Side-chain replacements in a minibinder for a Beijerinckia cyclic nucleotide-binding protein

The site on this cyclic nucleotide-binding protein from Beijerinckia mixes leucine, methionine and phenylalanine with charged and polar side chains, across helices, strands and loops. A binder has to cover the greasy surface without stranding a charge or an unpaired polar group away from water. All structures and binding changes reported here came from computational scoring of predicted interfaces, with nothing measured.

Target sequence: MGLDETIDDLSLNPAFAGFDRAALRKLAQCAEARLFLPREILFRQGDPSHGSFLITTGSLQLSRGVGDAAMHAHVGRGTLVGTKALLMPIPRPVTATARETTSALFISRHVFQTILQNFPSGAAAMQEVLIQALRDMMQDFRMTTFRDAA

Starting binder, a 70-residue design with two helices and a trailing loop: MIDFSKLTNEELVAVIQAAIDYFEETKKSGVSPFEMVKAAFEFADRVKPAYNKVRKITGILDDVGLFKPN

Folding the sequences together gives this model.
């Protein structure tokens, strides 16, 4: 996989889409390519976390719980799995299992911190994405308040 | 520590607006880019359970975070 292809893959997710090319190139150089065969487990619920995975091809099942109470969802290309793990050391809240042959980029928390410190315009772009998510949540609360006002 | 699940939607809007104002103001300073992104994420993550309850979204997709692909 070439460096330009890796840069394009990183741009699949809004977390990195606002980074300039120098930041994306450095992130692409530091990210670790991973390949998972069907049914391989990327990480288990409760595992210590060291970073996040950006799915480049294939798909994962995310699951939580045991037995009949288990919950699951499927995620595919462009999903950044374990986003919180880029920022803080948390136990994995879910198990991630490859549904098919899946390639992903692993981005460690240390790498991510270094990139944000060295490329502050990328950090600003990422903060703007987060602020927009907050604005969207606020709008939804306002709409629900209008519908549910009593 | 404030329990966001106990706030009304109007109170949540006010708290979120105040946080946005704070983040917009501190973004101009540029101090500790990693810590500023982390603070915004932590706040959004704290709001998310109340938001999911209102939207009736399952909690399992919270792990994909606030950076969902379009």
């Amino acid at each position: 996989m070439g460096l330009d292809e890796t840069i394009d893959d990183l741009s699949l997710n809004p977390a990195f889409a606002g980074f300039d090319r120098a930041a994306l190139r450095k992130l692409a150089q530091c990210a670790e390519a991973r390949l998972f065969l069907p049914r391989e487990i990327l990480f288990r619920q409760g595992d210590p976390s060291h970073g996040s995975f950006l799915i480049t091809t294939g798909s994962l099942q995310l699951s939580r719980g045991v037995g009949d109470a288990a919950m699951h969802a499927h995620v595919g290309r462009g999903t950044l799995v374990g986003t919180k793990a880029l920022l803080m050391p948390i136990p994995r809240p879910v198990t991630a299992t490859a549904r098919e042959t899946t390639s992903a980029l692993f981005i460690s928390r240390h790498v991510f911190q270094t990139i944000l410190q060295n490329f502050p315009s990328g950090a600003a772009a990422m903060q703007e994405v987060l602020i927009q998510a907050l604005r969207d949540m606020m709008q939804d609360f306002r709409m629900t308040t209008f519908r549910d006002a009593a | 520590m404030i329990d966001f699940s106990k706030l009304t939607n109007e109170e949540l809007v006010a708290v979120i607006q105040a946080a946005i104002d704070y983040f917009e103001e501190t973004k101009k300073s540029g101090v500790s880019p990693f810590e500023m992104v982390k603070a915004a994420f932590e706040f959004a993550d704290r709001v998310k359970p109340a938001y999911n309850k209102v939207r009736k979204i399952t909690g399992i997709l919270d792990d994909v975070g606030l950076f969902k692909p379009n």

Each candidate was made from the running best, initially the starting binder, and its replacements were kept only if it came out ahead. Residues belong to the binder unless marked as the target's.

The first candidate was Lys27Tyr/Phe67Asn. Lys27 had formed a salt bridge with target Glu128, and Phe67 had nestled among target Ala15, Thr83, Met126, Val129 and Leu130. The pair was predicted to be harmless. Tyr27 met target Ala124 and Asn67 moved to target Thr79; these contacts did not explain why losing the ring cost nothing overall.

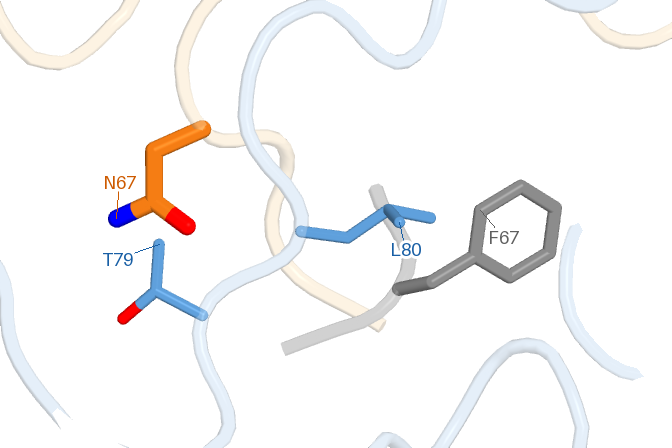
Phe67Asn near target Thr79 and Leu80, with the old binder overlaid on the new pose (old side chain gray, new orange, target blue). The close-ups each come from a single predicted structure, whose polar contacts are dashed; the text goes by what most predictions agree on, which may be fewer bonds.

In Gln17Tyr/Tyr51Ile/Pro69Tyr, the old residues had touched target Met138 (Gln17), Met137, Asp140 and Phe141 (Tyr51), and Gly78 and Thr79 (Pro69). Predicted binding was essentially unchanged. In a shifted pose, Ile51 kept only target Phe141, while Tyr17 hydrogen-bonded to target Arg142 and Tyr69 reached target Leu62 and Val75. Gains and losses may have cancelled.

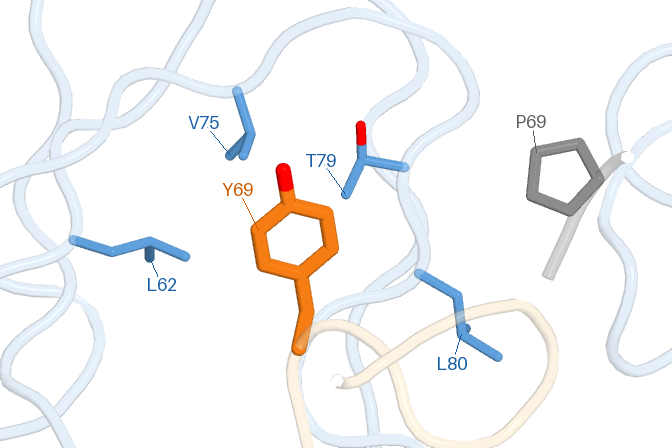
Pro69Tyr with target Leu62, Val75, Thr79 and Leu80, old binder overlaid on the new pose.

Tyr51Met/Phe67Val replaced the tyrosine that hydrogen-bonded to target Asp140 and the phenylalanine beside target Met126. This candidate came out behind in the prediction. The pose moved, Met51 lacked the hydrogen bond, and Val67 found no lasting partner. Each ring had been removed before without net cost, so the combination or the particular substitutes probably mattered.

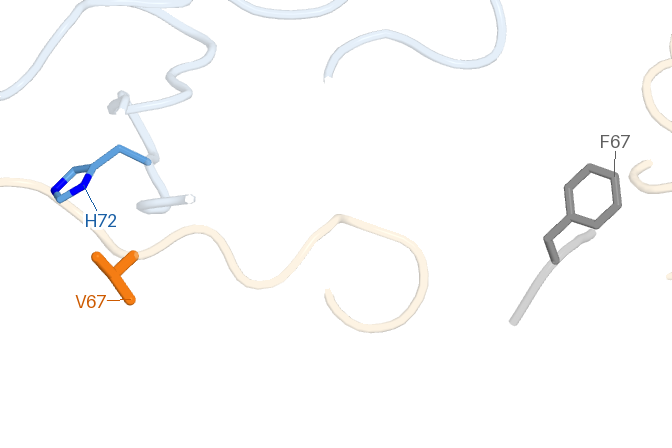
Phe67Val near target His72, old binder overlaid on the new pose.

Phe34Leu/Phe43Leu/Ile60Phe altered residues lying against target Leu87, Gln113 and Leu116 (Phe34), Leu134 (Phe43), and strand residues including Leu62 and Met71 (Ile60). The set was computed to be unfavorable. Leu34 lost target Leu87, and Leu43 kept its partner. Phe60 added target Ala73 and Val94, but backbone hydrogen bonds from Gly59 and Asp63 disappeared, suggesting that the ring crowded the loop.

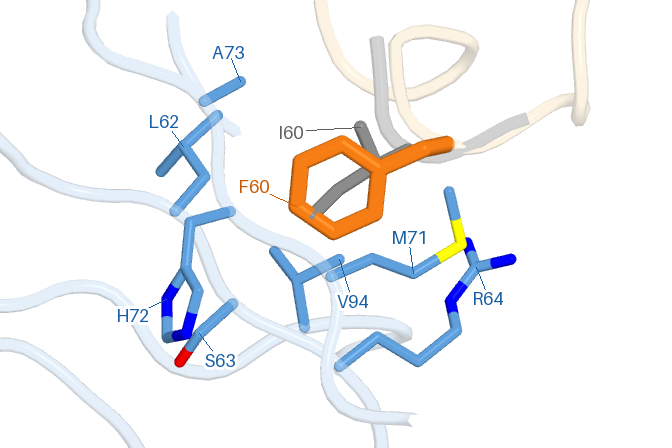
Ile60Phe among target Leu62, Ser63, Arg64, Met71, His72, Ala73 and Val94.

Leu12Glu/Phe43Tyr/Tyr51His changed two neighbors of target Phe141, at positions 12 and 51, and a neighbor of target Leu134. It was predicted to weaken binding greatly. All three stayed in contact, and His51 still hydrogen-bonded to target Asp140. A carboxylate and a hydroxyl now lay against hydrophobic side chains, where shedding water was probably costly.

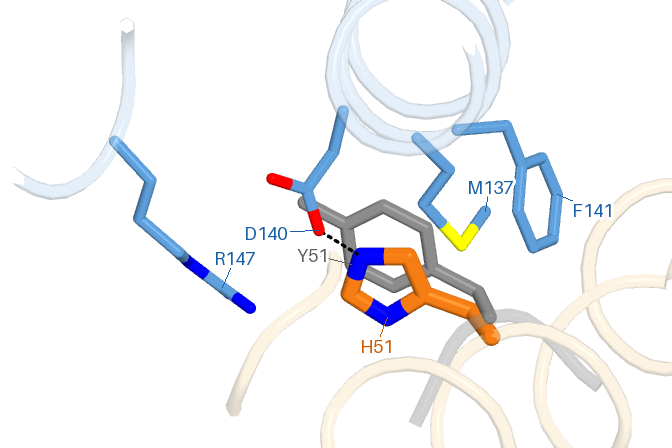
Tyr51His with target Met137, Asp140, Phe141 and Arg147.

Gln17Trp/Val54Asn concerned Gln17, on target Met138, and Val54, on target Phe141 and Thr144. The score showed no clear difference. Tryptophan found no additional partner, while Asn54 kept the valine's neighbors and hydrogen-bonded to target Thr144, which may have paid for its polarity.

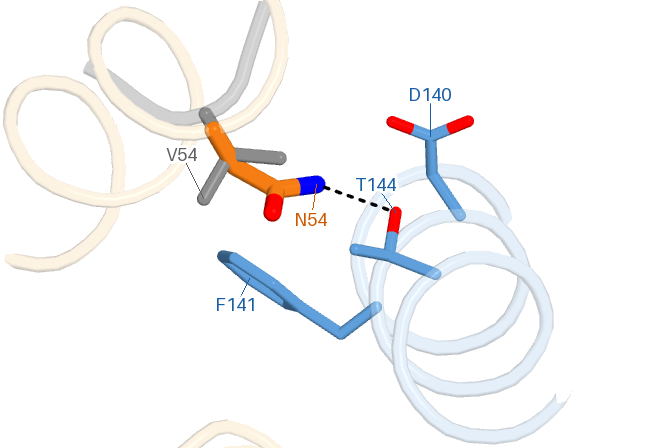
Val54Asn beside target Asp140, Phe141 and Thr144.

Val47Asn/Phe67Val took a valine from target Met137 and Phe141, along with the loop's phenylalanine from target Met126 and Leu130. The candidate was far inferior by the score, and its binding pose could not be modelled reliably. With no contacts to read, an amide on a hydrophobic patch was only a plausible contributor.

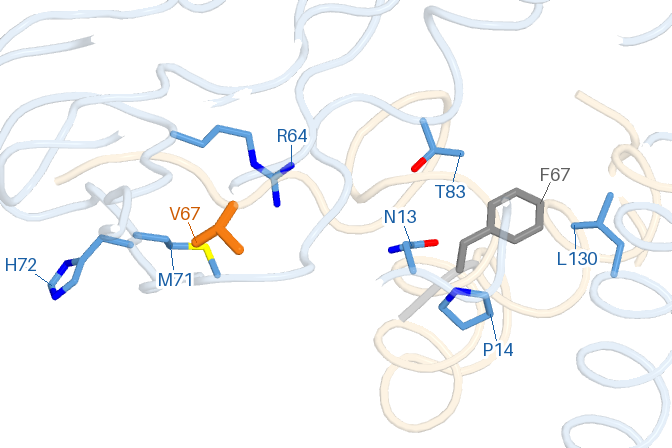
Phe67Val placed on the earlier pose, near target Asn13, Pro14, Arg64, Met71, His72, Thr83 and Leu130.

For Phe34Ile/Ala50Tyr/Leu66Met, Phe34 had rested on target Leu87, Gln113 and Leu116, Ala50 had grazed target Phe141, and Leu66 had touched target Leu130. The changes were computed to be neutral. Ile34 held target Leu116 and Gln117, Tyr50 leaned on target Phe141, and Met66 added target Ala133, perhaps offsetting the smaller side chain at 34.

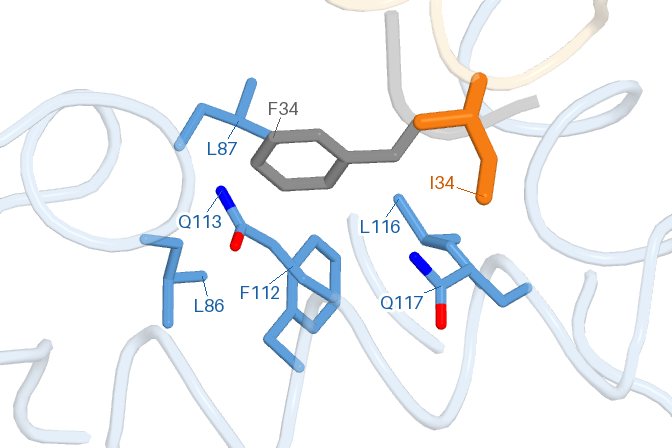
Phe34Ile with target Leu86, Leu87, Phe112, Gln113, Leu116 and Gln117.

In Ile16Glu/Ala50Arg/Asp63Lys, Ile16 had sat among target Leu134, Met138 and Phe141, Ala50 at the interface's edge, and Asp63 in hydrogen bonds with the backbone of target Gly82. The prediction was for weaker binding. The pose shifted, Glu16 lost target Phe141, Arg50 remained peripheral, and Lys63 had no stable contact. Both charging a greasy position and reversing the loop's charge could have contributed.

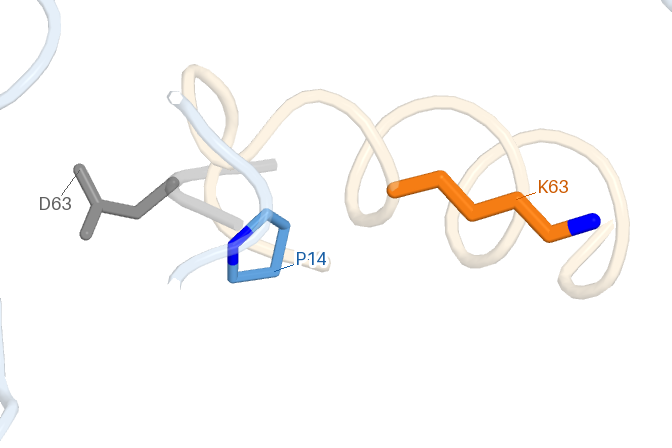
Asp63Lys near target Pro14, old binder overlaid on the new pose.

Pro33Ala/Asp45His/Phe67Ala replaced a proline on target Pro120, an aspartate paired with target Lys84, and the ring near target Met126. Together they were predicted to be harmful. Ala33 only brushed the surface, His45 traded the salt bridge for target Met88 and Ile90, and Ala67 had no consistent partner. The losses probably accumulated.

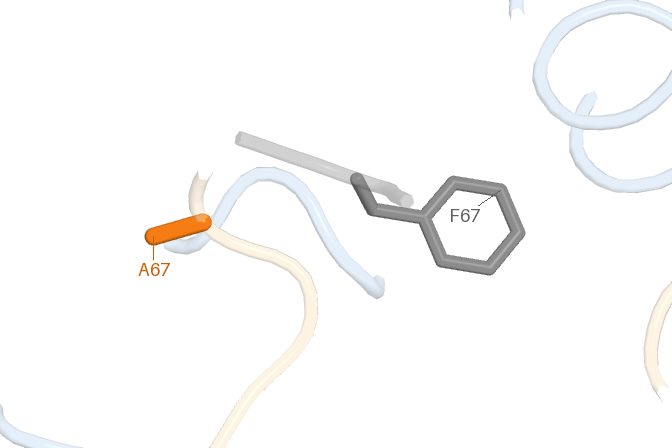
Phe67Ala, old binder overlaid on the new pose, with no target residue near enough to draw.

Lys48Arg/Leu66Ile involved a lysine just reaching target Met137 and a leucine on target Leu130. This candidate came out ahead in the prediction and became the running best. Both new residues kept the same partners, so the contacts did not account for the gain. A subtly better fit was possible, but neither replacement could be credited alone.

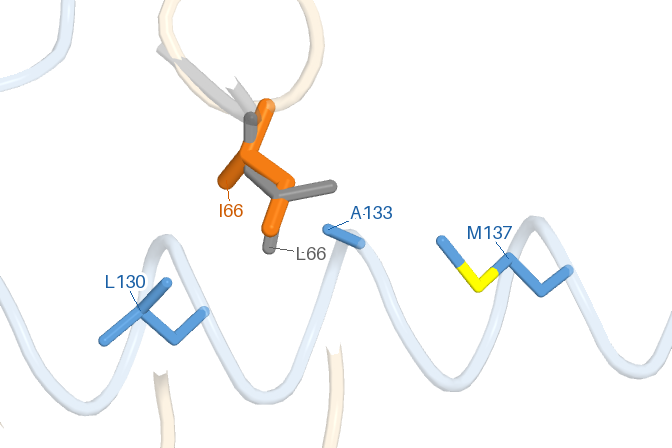
Leu66Ile beside target Leu130, Ala133 and Met137.

Met36Arg/Arg55Met/Thr58Asp followed. Met36 had skimmed target Gln127, Arg55 had formed a salt bridge with target Asp140, and Thr58 had touched target Met71. The set was predicted to strengthen binding and joined Lys48Arg/Leu66Ile in the running best. Arg36 hydrogen-bonded to target Gln127, the backbone of Asp58 to target Arg64, and Asp63 to target Gly82 and Thr83. Met55 still touched target Asp140, and the added bonds may have outweighed its lost charge.

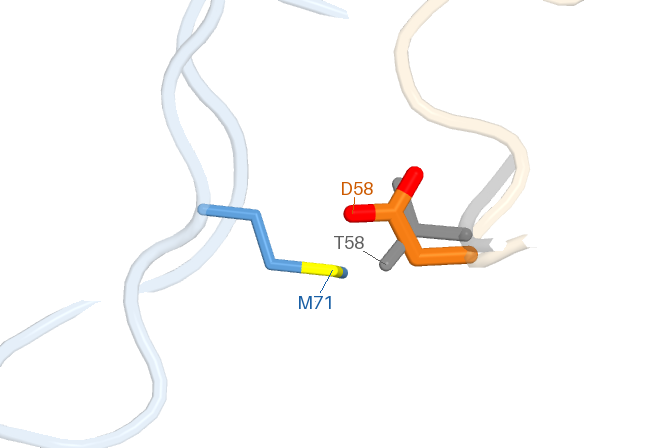
Thr58Asp next to target Met71.

Val13Lys/Phe23Thr/Phe41Met changed residues covering target Met138 and Arg142 (Val13), Ile131 and Leu134 (Phe23), and Thr83, Lys84, Leu87, Met88 and Leu130 (Phe41). It was inferior by the score. Lys13 lay against target Met138 and Phe141, Thr23 gave up target Leu134, Met41 gave up target Thr83, and Asn9 lost its hydrogen bonds. Reduced hydrophobic coverage was a likely cause.

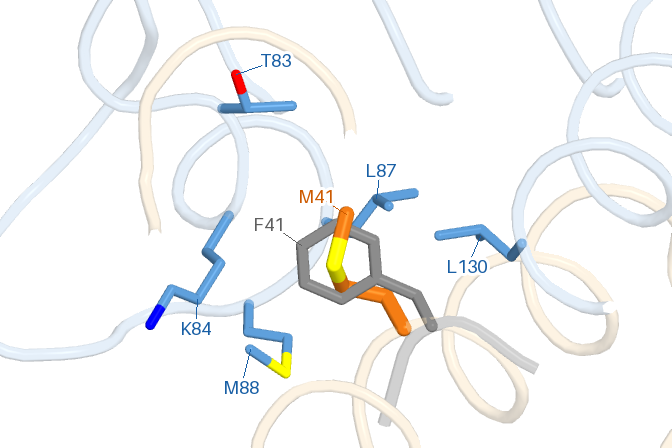
Phe41Met among target Thr83, Lys84, Leu87, Met88 and Leu130.

Val13Arg/Ile20Leu/Ser32Asp altered the valine beside target Arg142, an isoleucine spanning target Ile131 to Met138, and a serine without a regular partner. The combination was computed to be unfavorable. Leu20 preserved its contacts and Asp32 hydrogen-bonded to target Gln117. However, Arg13 approached target Arg142, suggesting repulsion, and Asn9 again lost its hydrogen bonds.

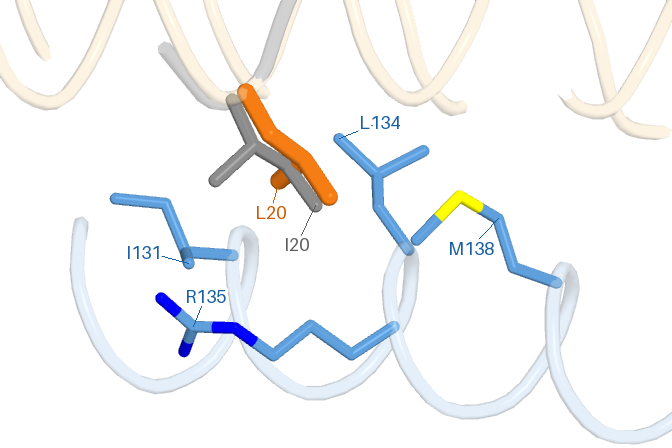
Ile20Leu with target Ile131, Leu134, Arg135 and Met138.

Ser32Pro/Ile66Met replaced the same free serine and the isoleucine on target Leu130. The prediction placed it level with the running best. Pro32 stayed clear of the target and Met66 moved to target Met126, apparently exchanging one hydrophobic contact for a comparable one.

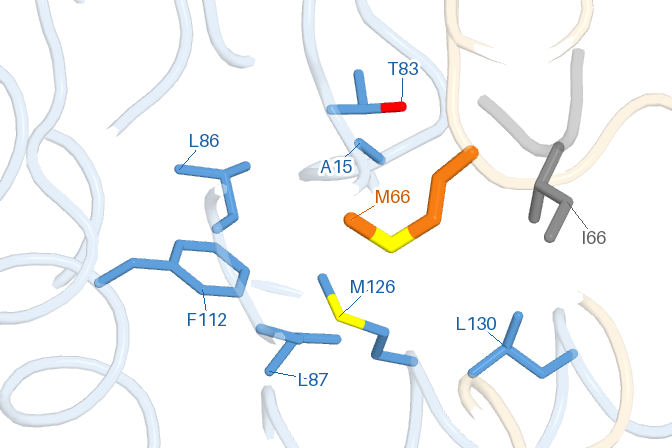
Ile66Met among target Ala15, Thr83, Leu86, Leu87, Phe112, Met126 and Leu130.

In Ile16Lys/Val47Leu, Ile16 had covered target Leu134, Met138 and Phe141, and Val47 had touched target Met137. The pair came out far behind in the prediction. Leu47 gained target Phe141, but Lys16 retained only target Met138, and Asn9 and Val13 lost contacts. The charge probably loosened the first helix, although crowding by leucine could not be excluded.

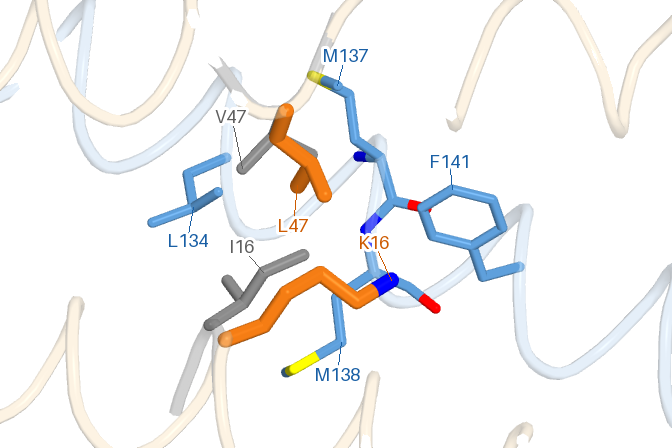
Ile16Lys and Val47Leu with target Leu134, Met137, Met138 and Phe141.

Ile16Gln/Asp58Leu/Ile66Val changed that same isoleucine, the aspartate near target Arg64 and Met71, and the contact with target Leu130. It was predicted to be very harmful, and no trustworthy pose emerged. The cause remained uncertain, though the result agreed with a preference for a nonpolar side chain at position 16.

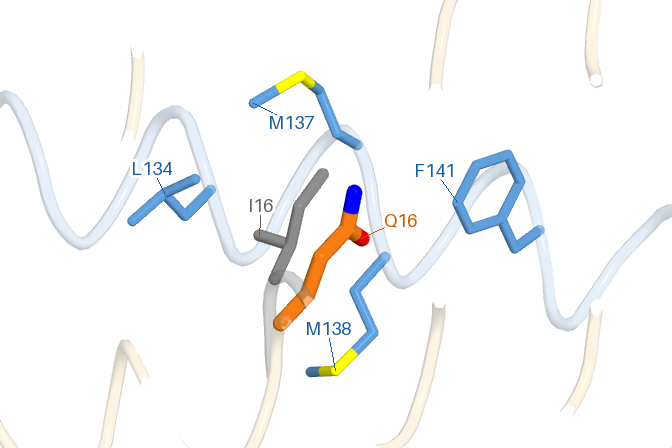
Ile16Gln near target Leu134, Met137, Met138 and Phe141.

Pro33Leu/Val37Phe enlarged a proline on target Pro120 and a valine among target Leu116, Ala123, Met126 and Gln127. Computed binding weakened. Leu33 added target Ala124 and Phe37 reached target Leu87 and Leu130, yet Phe23, Glu42 and Val47 lost contacts. The extra bulk may have propped the helices away from the target.

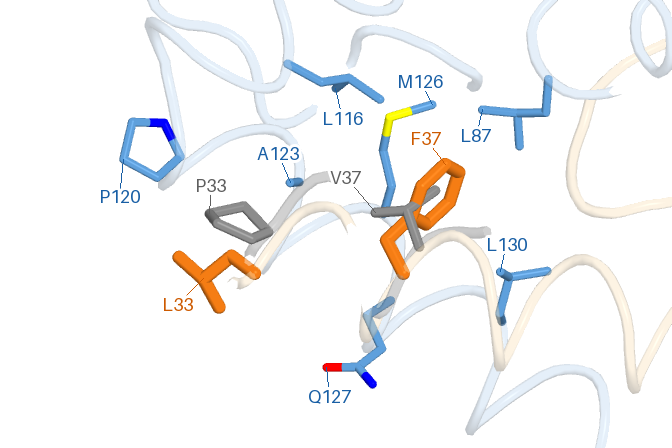
Val37Phe and Pro33Leu with target Leu87, Leu116, Pro120, Ala123, Met126, Gln127 and Leu130.

The best design overall carried Met36Arg/Lys48Arg/Arg55Met/Thr58Asp/Leu66Ile. It was superior to the start by the score, and its interface was predicted with confidence.

Final sequence: MIDFSKLTNEELVAVIQAAIDYFEETKKSGVSPFERVKAAFEFADRVRPAYNKVMKIDGILDDVGIFKPN

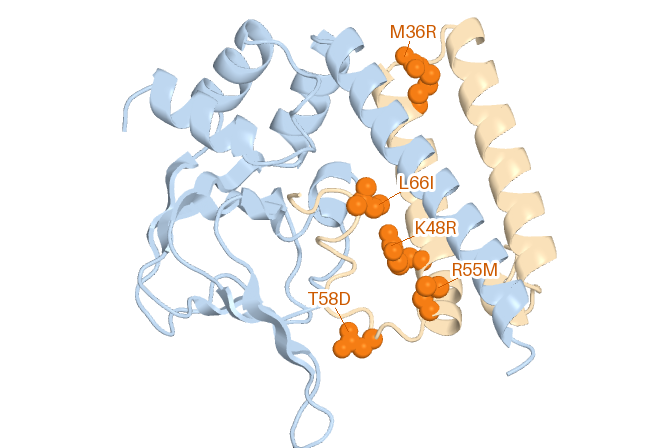
The whole final complex, target pale blue and binder pale orange, with side chains that differ from the start as orange spheres.

Because replacements always came in groups, the preferences of single positions remained inferences. The predictions favored hydrophobic coverage of the target helix bearing Leu130, Leu134, Met137, Met138 and Phe141, most consistently with isoleucine at binder position 16, supported by Leu12, Val13, Ile20, Phe23, Phe43 and Val47. Phe41 and a compact Val37 covered the adjoining surface around target Leu87 and Leu116. Position 66 suited isoleucine or methionine. The rings at 34, 51 and 67 made broad contacts, though each was replaced once without net predicted loss.

Around this core, the favored design placed Arg36 at target Gln127, Asp45 at target Lys84, and Asp58 and Asp63 where the loop hydrogen-bonded to the target. The predictions argued against charged or polar side chains in the hydrophobic core, especially at 16, against positive charge at 13 or 63, and against added bulk at 37 or 60, even when it brought new contacts.